# Shaping a nanobody against ribosomal silencing factor RsfS

The target is RsfS from Bacteroidota, a bacterial protein that keeps the ribosomal subunits from joining. The site spans a β-sheet face, a neighboring loop and a helical stretch, mixing aromatic and aliphatic side chains with charged ones.

Target sequence: MITHDLRVMADAMLDKKAQNVIDIDLRPLGTAITDHFMICNADSTTNVNAIADNVIKMMREEGRKPIRTQGMENNFWIILDYGDIVAHIFLTEYREFYRLEDLWADAPHKEYKPRRVPKTKKTVTDAE

Starting nanobody: EVQLVESGGGLVQAGGSLRLSCAASGFTFDSPYSGWYRQAPGKQRVVVASIYATGFTLYSNSVKGRFTISRDNAKNTVYLQMNSLKPEDTAVYYCAKGTPIGVGGKNRAKLYWGQGTQVTVSS

The predicted pose of the binder on its target:
Amino acid sequence: MITHDLRVMADAMLDKKAQNVIDIDLRPLGTAITDHFMICNADSTTNVNAIADNVIKMMREEGRKPIRTQGMENNFWIILDYGDIVAHIFLTEYREFYRLEDLWADAPHKEYKPRRVPKTKKTVTDAE
Amino acid sequence: EVQLVESGGGLVQAGGSLRLSCAASGFTFDSPYSGWYRQAPGKQRVVVASIYATGFTLYSNSVKGRFTISRDNAKNTVYLQMNSLKPEDTAVYYCAKGTPIGVGGKNRAKLYWGQGTQVTVSS
Repeated sequence: MITHDLRVMADAMLDKKAQNVIDIDLRPLGTAITDHFMICNADSTTNVNAIADNVIKMMREEGRKPIRTQGMENNFWIILDYGDIVAHIFLTEYREFYRLEDLWADAPHKEYKPRRVPKTKKTVTDAE
Repeated sequence: EVQLVESGGGLVQAGGSLRLSCAASGFTFDSPYSGWYRQAPGKQRVVVASIYATGFTLYSNSVKGRFTISRDNAKNTVYLQMNSLKPEDTAVYYCAKGTPIGVGGKNRAKLYWGQGTQVTVSS
């Protein structure tokens, strides 16, 4: 279900400290190529790469692989094409320069925030 | 002022080829997105090919392998090479192009559209 896959992708981004994680629902605009853009940014190329790697990993655990990828050689703007969802992972200055999401400002936007999870690493699990 | 002018449409036999051009003026070379859309009679406008500032391209399944989007940034022009045309490709084809800042420096980024060029593929 696409809503689940969007949440998985958003969680993968947020787990690696992606900023401003948004979904743009392109379906009302009548696109034939993709249903959603998922967009985020990070302040270093190392973190941009880590976000992309984690998205690929967590989506693979859901049985999905990208059709094509681009941008991992320099990590300024990584594109992960899953068909119905296209992820755009930017170095922050590239997101600010291009303003890609503003081109579809009339489409529904949803922001994703970190989920609260219980702390489970405490000494309670250590038998002593 | 921002202008997009499509050209290259026309009547062609099935199996033939056409090359569409979209000449842009008033845009910077830094456009994040360009796309070709089409609208068949009685249907909504849909994208068939996209190209991002990175050079990354996306195609709809109905045209993949037959159509190629490309660009010439020096001429501020986007192309759509259409091969192996089918009657189902008959539509008005529109160019769309984004700008990160609206023309005149005062508007948010938006997509701009051309007026369209008719492509008719006969049996």

Residues are numbered sequentially along each chain, not by an antibody scheme. All structures and outcomes here are computed predictions about the interface, not measurements of binding. Each mutant is built on the running best, initially the starting nanobody, and compared with it.

## The CDRs across the site

How does the binder fare with Thr54Asn/Phe56Arg/Leu111Ile, in CDR2 and CDR3?

Prediction: The calculation strongly disfavors this mutant. In the starting binder, Thr54 hydrogen-bonds to target Gln70, Phe56 lies against target Arg68, Gln70, Ile79 and Asp81, and Leu111 meets target Leu103. The mutant cannot be placed reliably, so its contacts are unknown. An arginine beside target Arg68 may be repelled, but no single replacement can be blamed.

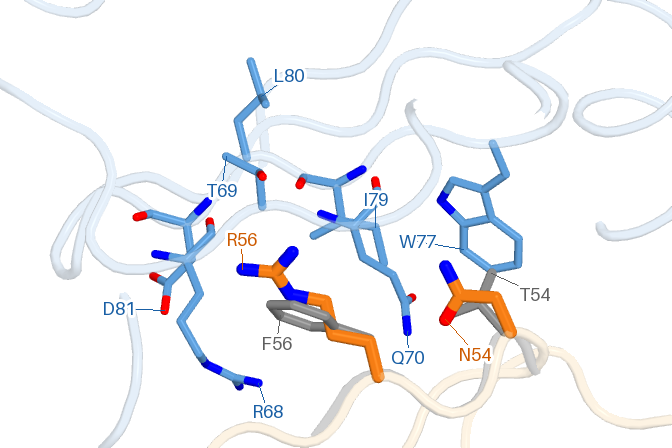
Phe56Arg and Thr54Asn are overlaid on the earlier pose near target Arg68, Gln70 and Trp77, with old side chains gray, new ones orange and target residues blue. In every panel, a dashed line is a polar contact in that particular model; the text goes by what most predictions agree on, which may be fewer bonds.

What follows from Ser50Asn/Ile101Phe/Arg108Thr, in CDR2 and CDR3?

Prediction: This combination is heavily disfavored. All three original residues only graze the target. Binder Asn50 and Phe101 remain peripheral, while Thr108 loses the arginine's light contact with target Arg99, Asp102 and Ala105. Removing a positive charge near Asp102 could matter, but the contacts do not explain so large a drop.

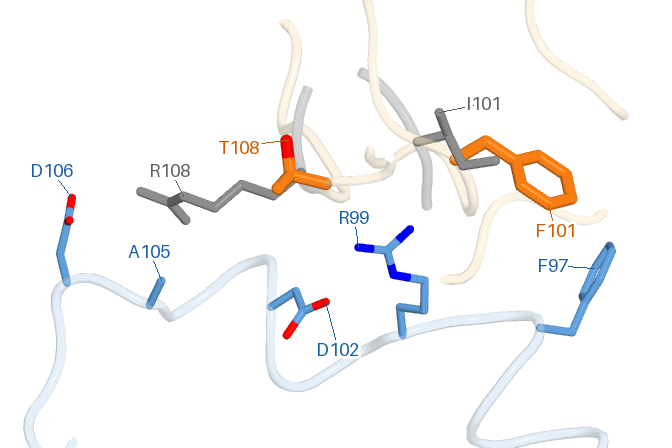
Ile101Phe and Arg108Thr appear with target Phe97, Arg99 and Asp102.

What does Phe29Tyr/Asp30Pro/Leu58Gln do, in CDR1 and CDR2?

Prediction: The mutant is favored and becomes the running best. Binder Tyr29 gains a contact with target Phe97, which Pro30 touches as the aspartate did. Binder Gln58 stays against target Ile33 but lacks the leucine's contact with Asp81, and framework Tyr37 gains a hydrogen bond to the backbone of target Thr31. Fuller coverage of Phe97 may help, though the replacements are not tested separately.

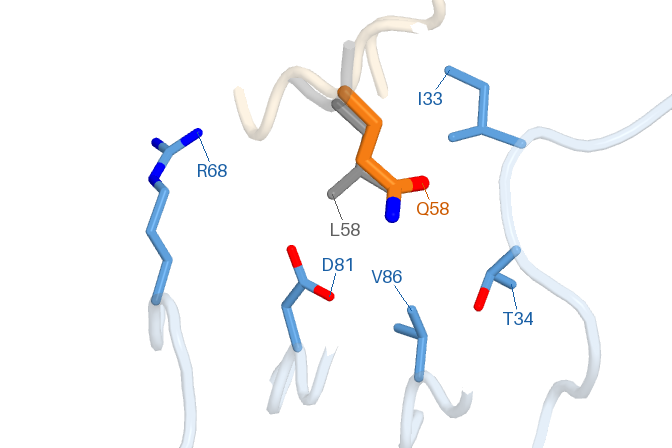
Leu58Gln is shown with target Ile33, Arg68 and Asp81.

## CDR2 on the sheet, CDR1 alongside

Does Thr54Val in CDR2 change the outlook?

Prediction: The calculation is essentially indifferent, and Thr54 stays. Valine resembles threonine in shape and keeps the packing against target Trp77 and Ile79. It lacks the hydroxyl that bonds to target Gln70, but its backbone bonds to that residue, which suggests the hydroxyl is dispensable here.

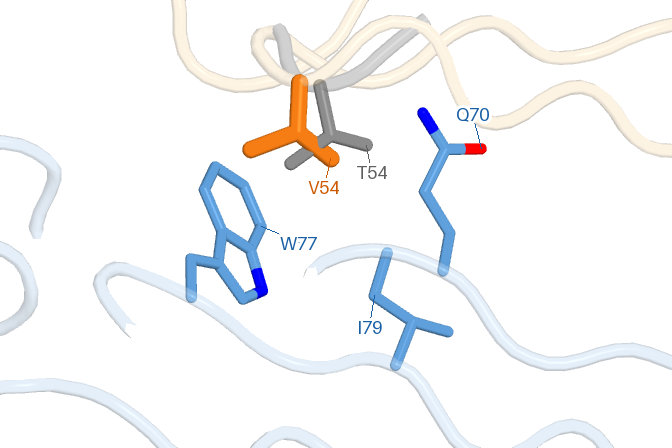
Thr54Val sits beside target Gln70, Trp77 and Ile79.

How is Ser31Phe in CDR1 received?

Prediction: It is disfavored. The serine brushes target Tyr98, whereas the phenylalanine finds no lasting partner, and binder Tyr52 loses contact with target Ile79. The ring may disturb the loop while burying nothing against the target.

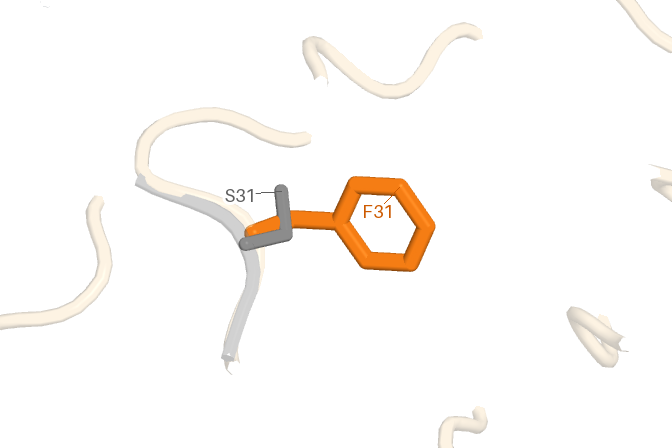
Ser31Phe is shown with no target residue near enough to draw.

What happens with Phe56Val in CDR2?

Prediction: The calculation disfavors the replacement. Valine still reaches target Arg68, Gln70 and Ile79, but loses Asp81 and the backbone hydrogen bond to Gln70. Binder Thr54 also loses its bond to Gln70, while binder Tyr33 and Tyr52 part from target Leu103 and Leu100, respectively. The broad, flat ring probably helps seat the whole binder on the sheet.

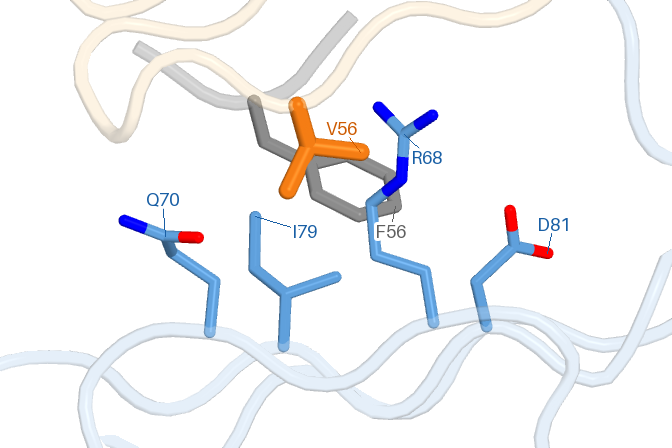
Phe56Val faces target Arg68, Gln70, Ile79 and Asp81.

Where does Pro30Val/Thr54Leu/Thr57Tyr, in CDR1 and CDR2, leave the design?

Prediction: It is disfavored relative to the running best. Binder Val30 gives up the proline's contact with target Phe97. Binder Leu54 keeps target Trp77 but loses Ile79 and the hydrogen bond to Gln70. Binder Tyr57 retains a backbone bond to target Arg68 and adds packing there, apparently too little to offset the losses.

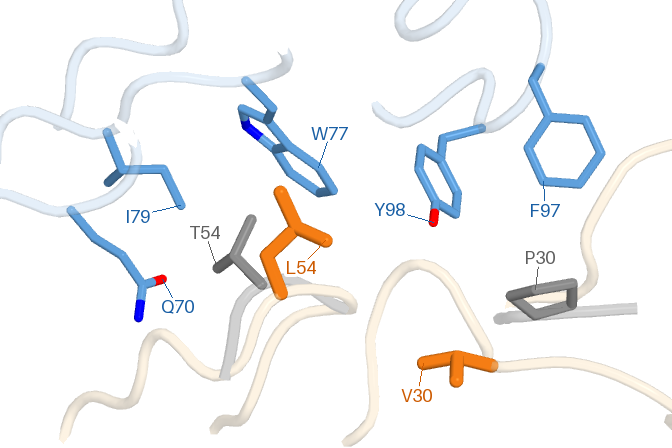
Thr54Leu and Pro30Val are drawn with target Gln70, Trp77 and Phe97.

## The helical stretch and the adjoining sheet

What is the effect of Asn107Met in CDR3?

Prediction: The calculation favors it, and Met107 is carried forward. The asparagine has no stable partner, while methionine lies against target Phe97 and Arg99. Its long, flexible, nonpolar chain plausibly suits both the ring and the arginine's hydrocarbon stem. Binder Pro32 also gains target Trp77, and binder Ala109 gains Arg99 and a backbone hydrogen bond to target Asp102.

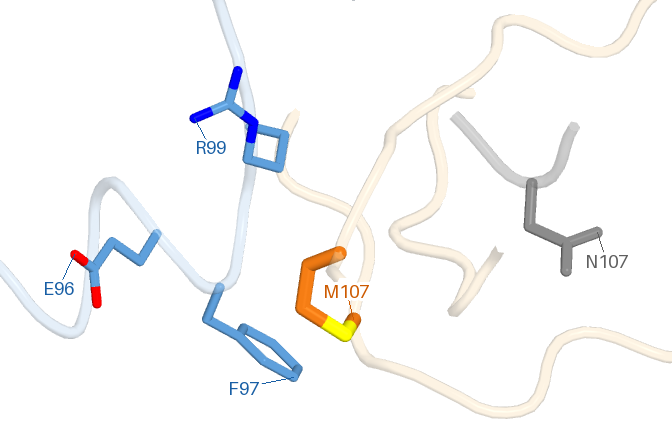
Asn107Met is seen near target Glu96, Phe97 and Arg99, with the old binder overlaid on the new pose.

How does Tyr29Met/Arg108Trp/Leu111Trp, in CDR1 and CDR3, compare?

Prediction: It comes out about level and is not kept. Binder Met29 still touches target Phe97, and Trp108 rests on target Asp102. Binder Trp111 adds target Trp104 and a hydrogen bond to the Leu103 backbone. However, binder Tyr33 loses Leu103 and binder Met107 loses Phe97, so gains and losses may cancel.

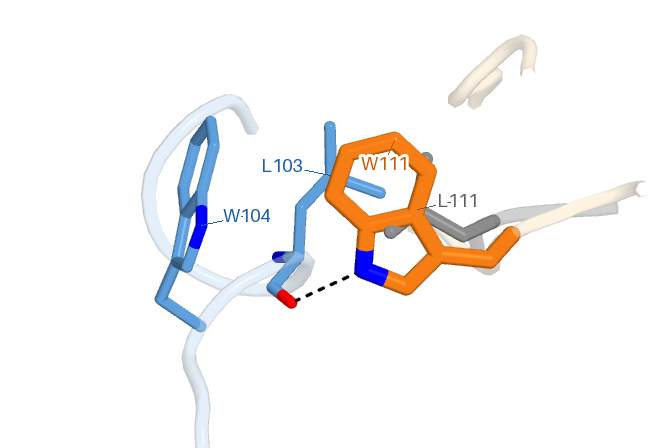
Leu111Trp lies beside target Leu103 and Trp104.

What comes of Ala53Gly in CDR2?

Prediction: It is neither favored nor disfavored, and alanine remains. Removing the methyl group costs a contact with target Tyr98 and leaves only a glancing one with Trp77. That methyl seems to contribute little.

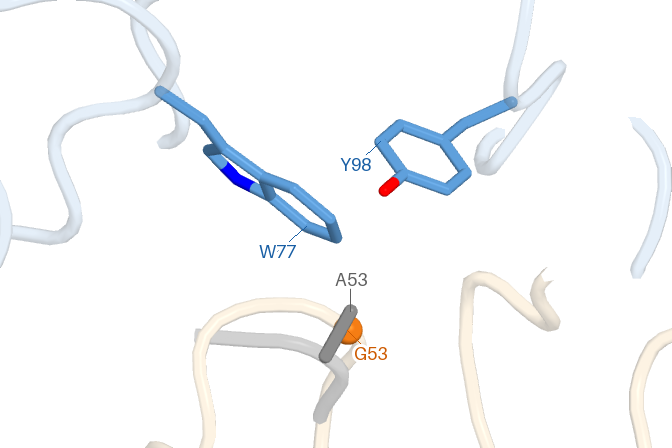
Ala53Gly is shown with target Trp77 and Tyr98.

What about Ala53Ile/Met107Arg, in CDR2 and CDR3?

Prediction: The calculation shows no real preference, so the running best stands. Binder Ile53 adds target Trp77 to its Tyr98 contact. Binder Arg107 preserves the packing against target Phe97 and Arg99 and adds a backbone bond to the latter. Reach may matter more than charge at 107, although the paired replacement could mask an effect.

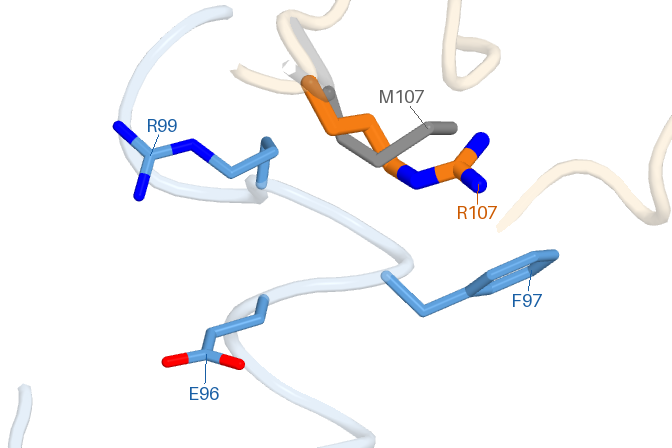
Met107Arg appears beside target Glu96, Phe97 and Arg99.

How does the calculation treat Gly98Leu/Met107Ala in CDR3?

Prediction: The pair is disfavored. Binder Leu98 gains packing against target Leu100 and Leu103, but Ala107 makes only a backbone bond to target Arg99 and no longer reaches Phe97. Binder Tyr33 also loses target Trp104. Shortening residue 107, crowding by the leucine, or both could be responsible.

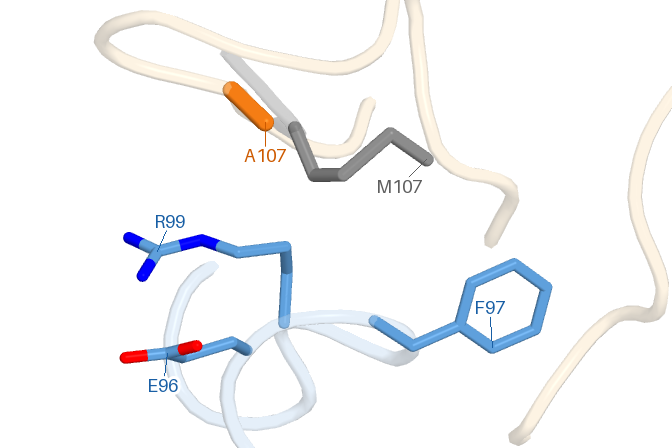
Met107Ala is drawn with target Glu96, Phe97 and Arg99.

What results from Pro30Asp/Thr54Val/Met107Asn, one replacement in each CDR?

Prediction: The calculation disfavors this mutant. Binder positions 30 and 107 both lose target Phe97, and binder Ala109 loses its hold on target Arg99 and its bond to Asp102. Binder Val54 drops target Ile79 and the side-chain bond to Gln70. Since Thr54Val alone was neutral earlier and Asn107Met alone was favored, losing methionine is a likely contributor.

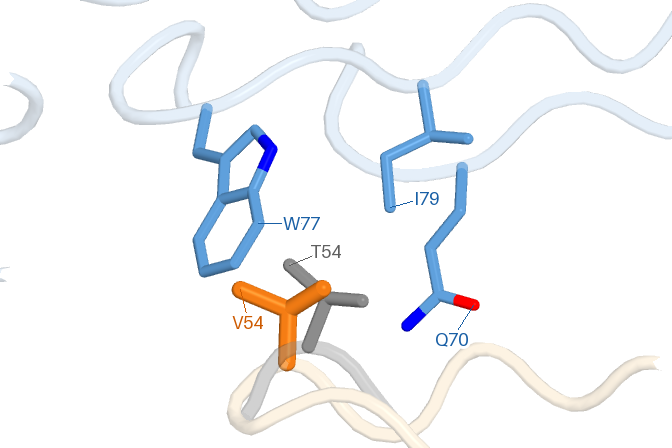
Thr54Val is viewed with target Gln70, Trp77 and Ile79.

How does Tyr52Phe/Ala109Ser, in CDR2 and CDR3, fare?

Prediction: Favored by the calculation, it becomes the running best. Binder Phe52 keeps target Trp77, His88 and Leu100 and adds Phe37 and Trp104, a largely nonpolar pocket that may prefer a ring without a hydroxyl. Binder Ser109 adds a hydrogen bond to the backbone of target Tyr98 and touches Leu103. Either replacement could drive the gain, which comes even though binder Met107 and Leu111 lose target Arg99 and Leu103, respectively.

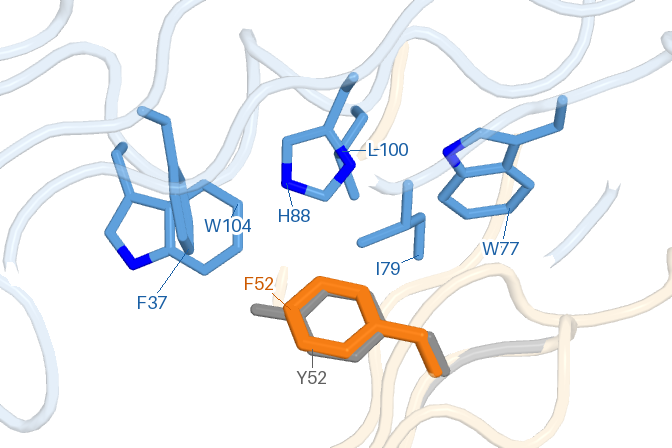
Tyr52Phe sits among target Phe37, Trp77, His88, Leu100 and Trp104.

What does Tyr29Arg in CDR1 do?

Prediction: The outcome is about the same, and tyrosine is retained. Arginine also lies against target Phe97, as methionine did in an earlier combination, so this contact does not seem to need an aromatic ring.

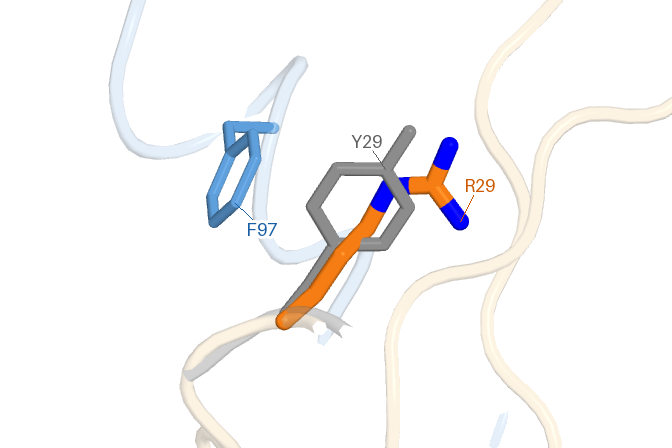
Tyr29Arg is shown next to target Phe97.

How is Tyr33Phe/Pro100Leu/Ser109Arg, in CDR1 and CDR3, received?

Prediction: This set is disfavored. Binder Phe33 keeps target Leu103 and Trp104, and binder Arg109 bonds to the backbone of target Phe97 and Tyr98. But the binder's new Leu100 loses the proline's packing on both those residues, and binder Met107 also leaves Phe97. Proline may hold CDR3 in a suitable shape, though its role is not isolated.

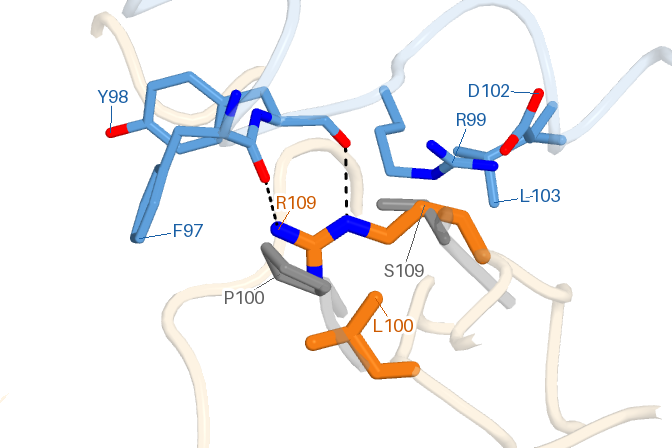
Ser109Arg and Pro100Leu appear with target Phe97, Tyr98, Arg99 and Asp102.

## The whole interface

The overall best design carries Phe29Tyr/Asp30Pro/Tyr52Phe/Leu58Gln/Asn107Met/Ala109Ser. The calculation strongly favors it over the start and models its interface with confidence.

Final sequence: EVQLVESGGGLVQAGGSLRLSCAASGFTYPSPYSGWYRQAPGKQRVVVASIFATGFTQYSNSVKGRFTISRDNAKNTVYLQMNSLKPEDTAVYYCAKGTPIGVGGKMRSKLYWGQGTQVTVSS

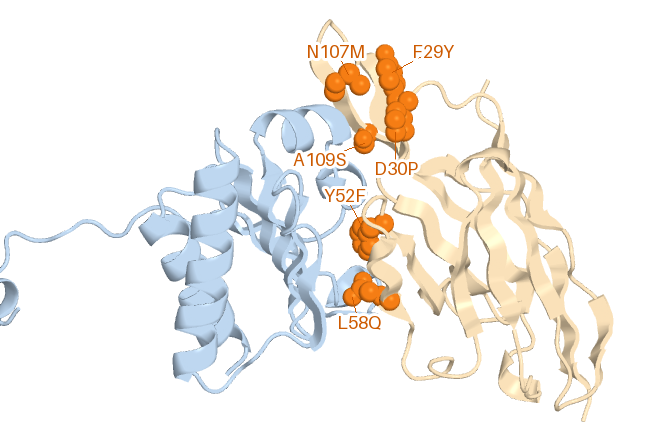
The final complex has the target in pale blue and the binder in pale orange, with side chains that differ from the start as orange spheres.

On the target's sheet, the predictions favor aromatic binder residues: Phe56 across target Arg68, Gln70, Ile79 and Asp81, and Phe52 in the pocket around target Trp77. A small branched residue, threonine or valine, suits binder position 54.

Along the helical stretch, they favor surrounding target Phe97 with binder Pro30, Pro100, a sizeable residue at 29 and a long side chain such as methionine at 107. Binder Tyr33 covers target Leu103 and Trp104, Ser109 bonds to the target backbone, and Arg108 forms a salt bridge with target Asp102, despite lying near Arg99. Phe56 and Met107 have the clearest support, from single replacements; most other preferences are inferred from combinations.

Binder positions 29 and 53 appear tolerant. The predictions argue against shrinking residues 56 or 107, placing phenylalanine at 31, or adding contacts elsewhere at the cost of uncovering target Phe97.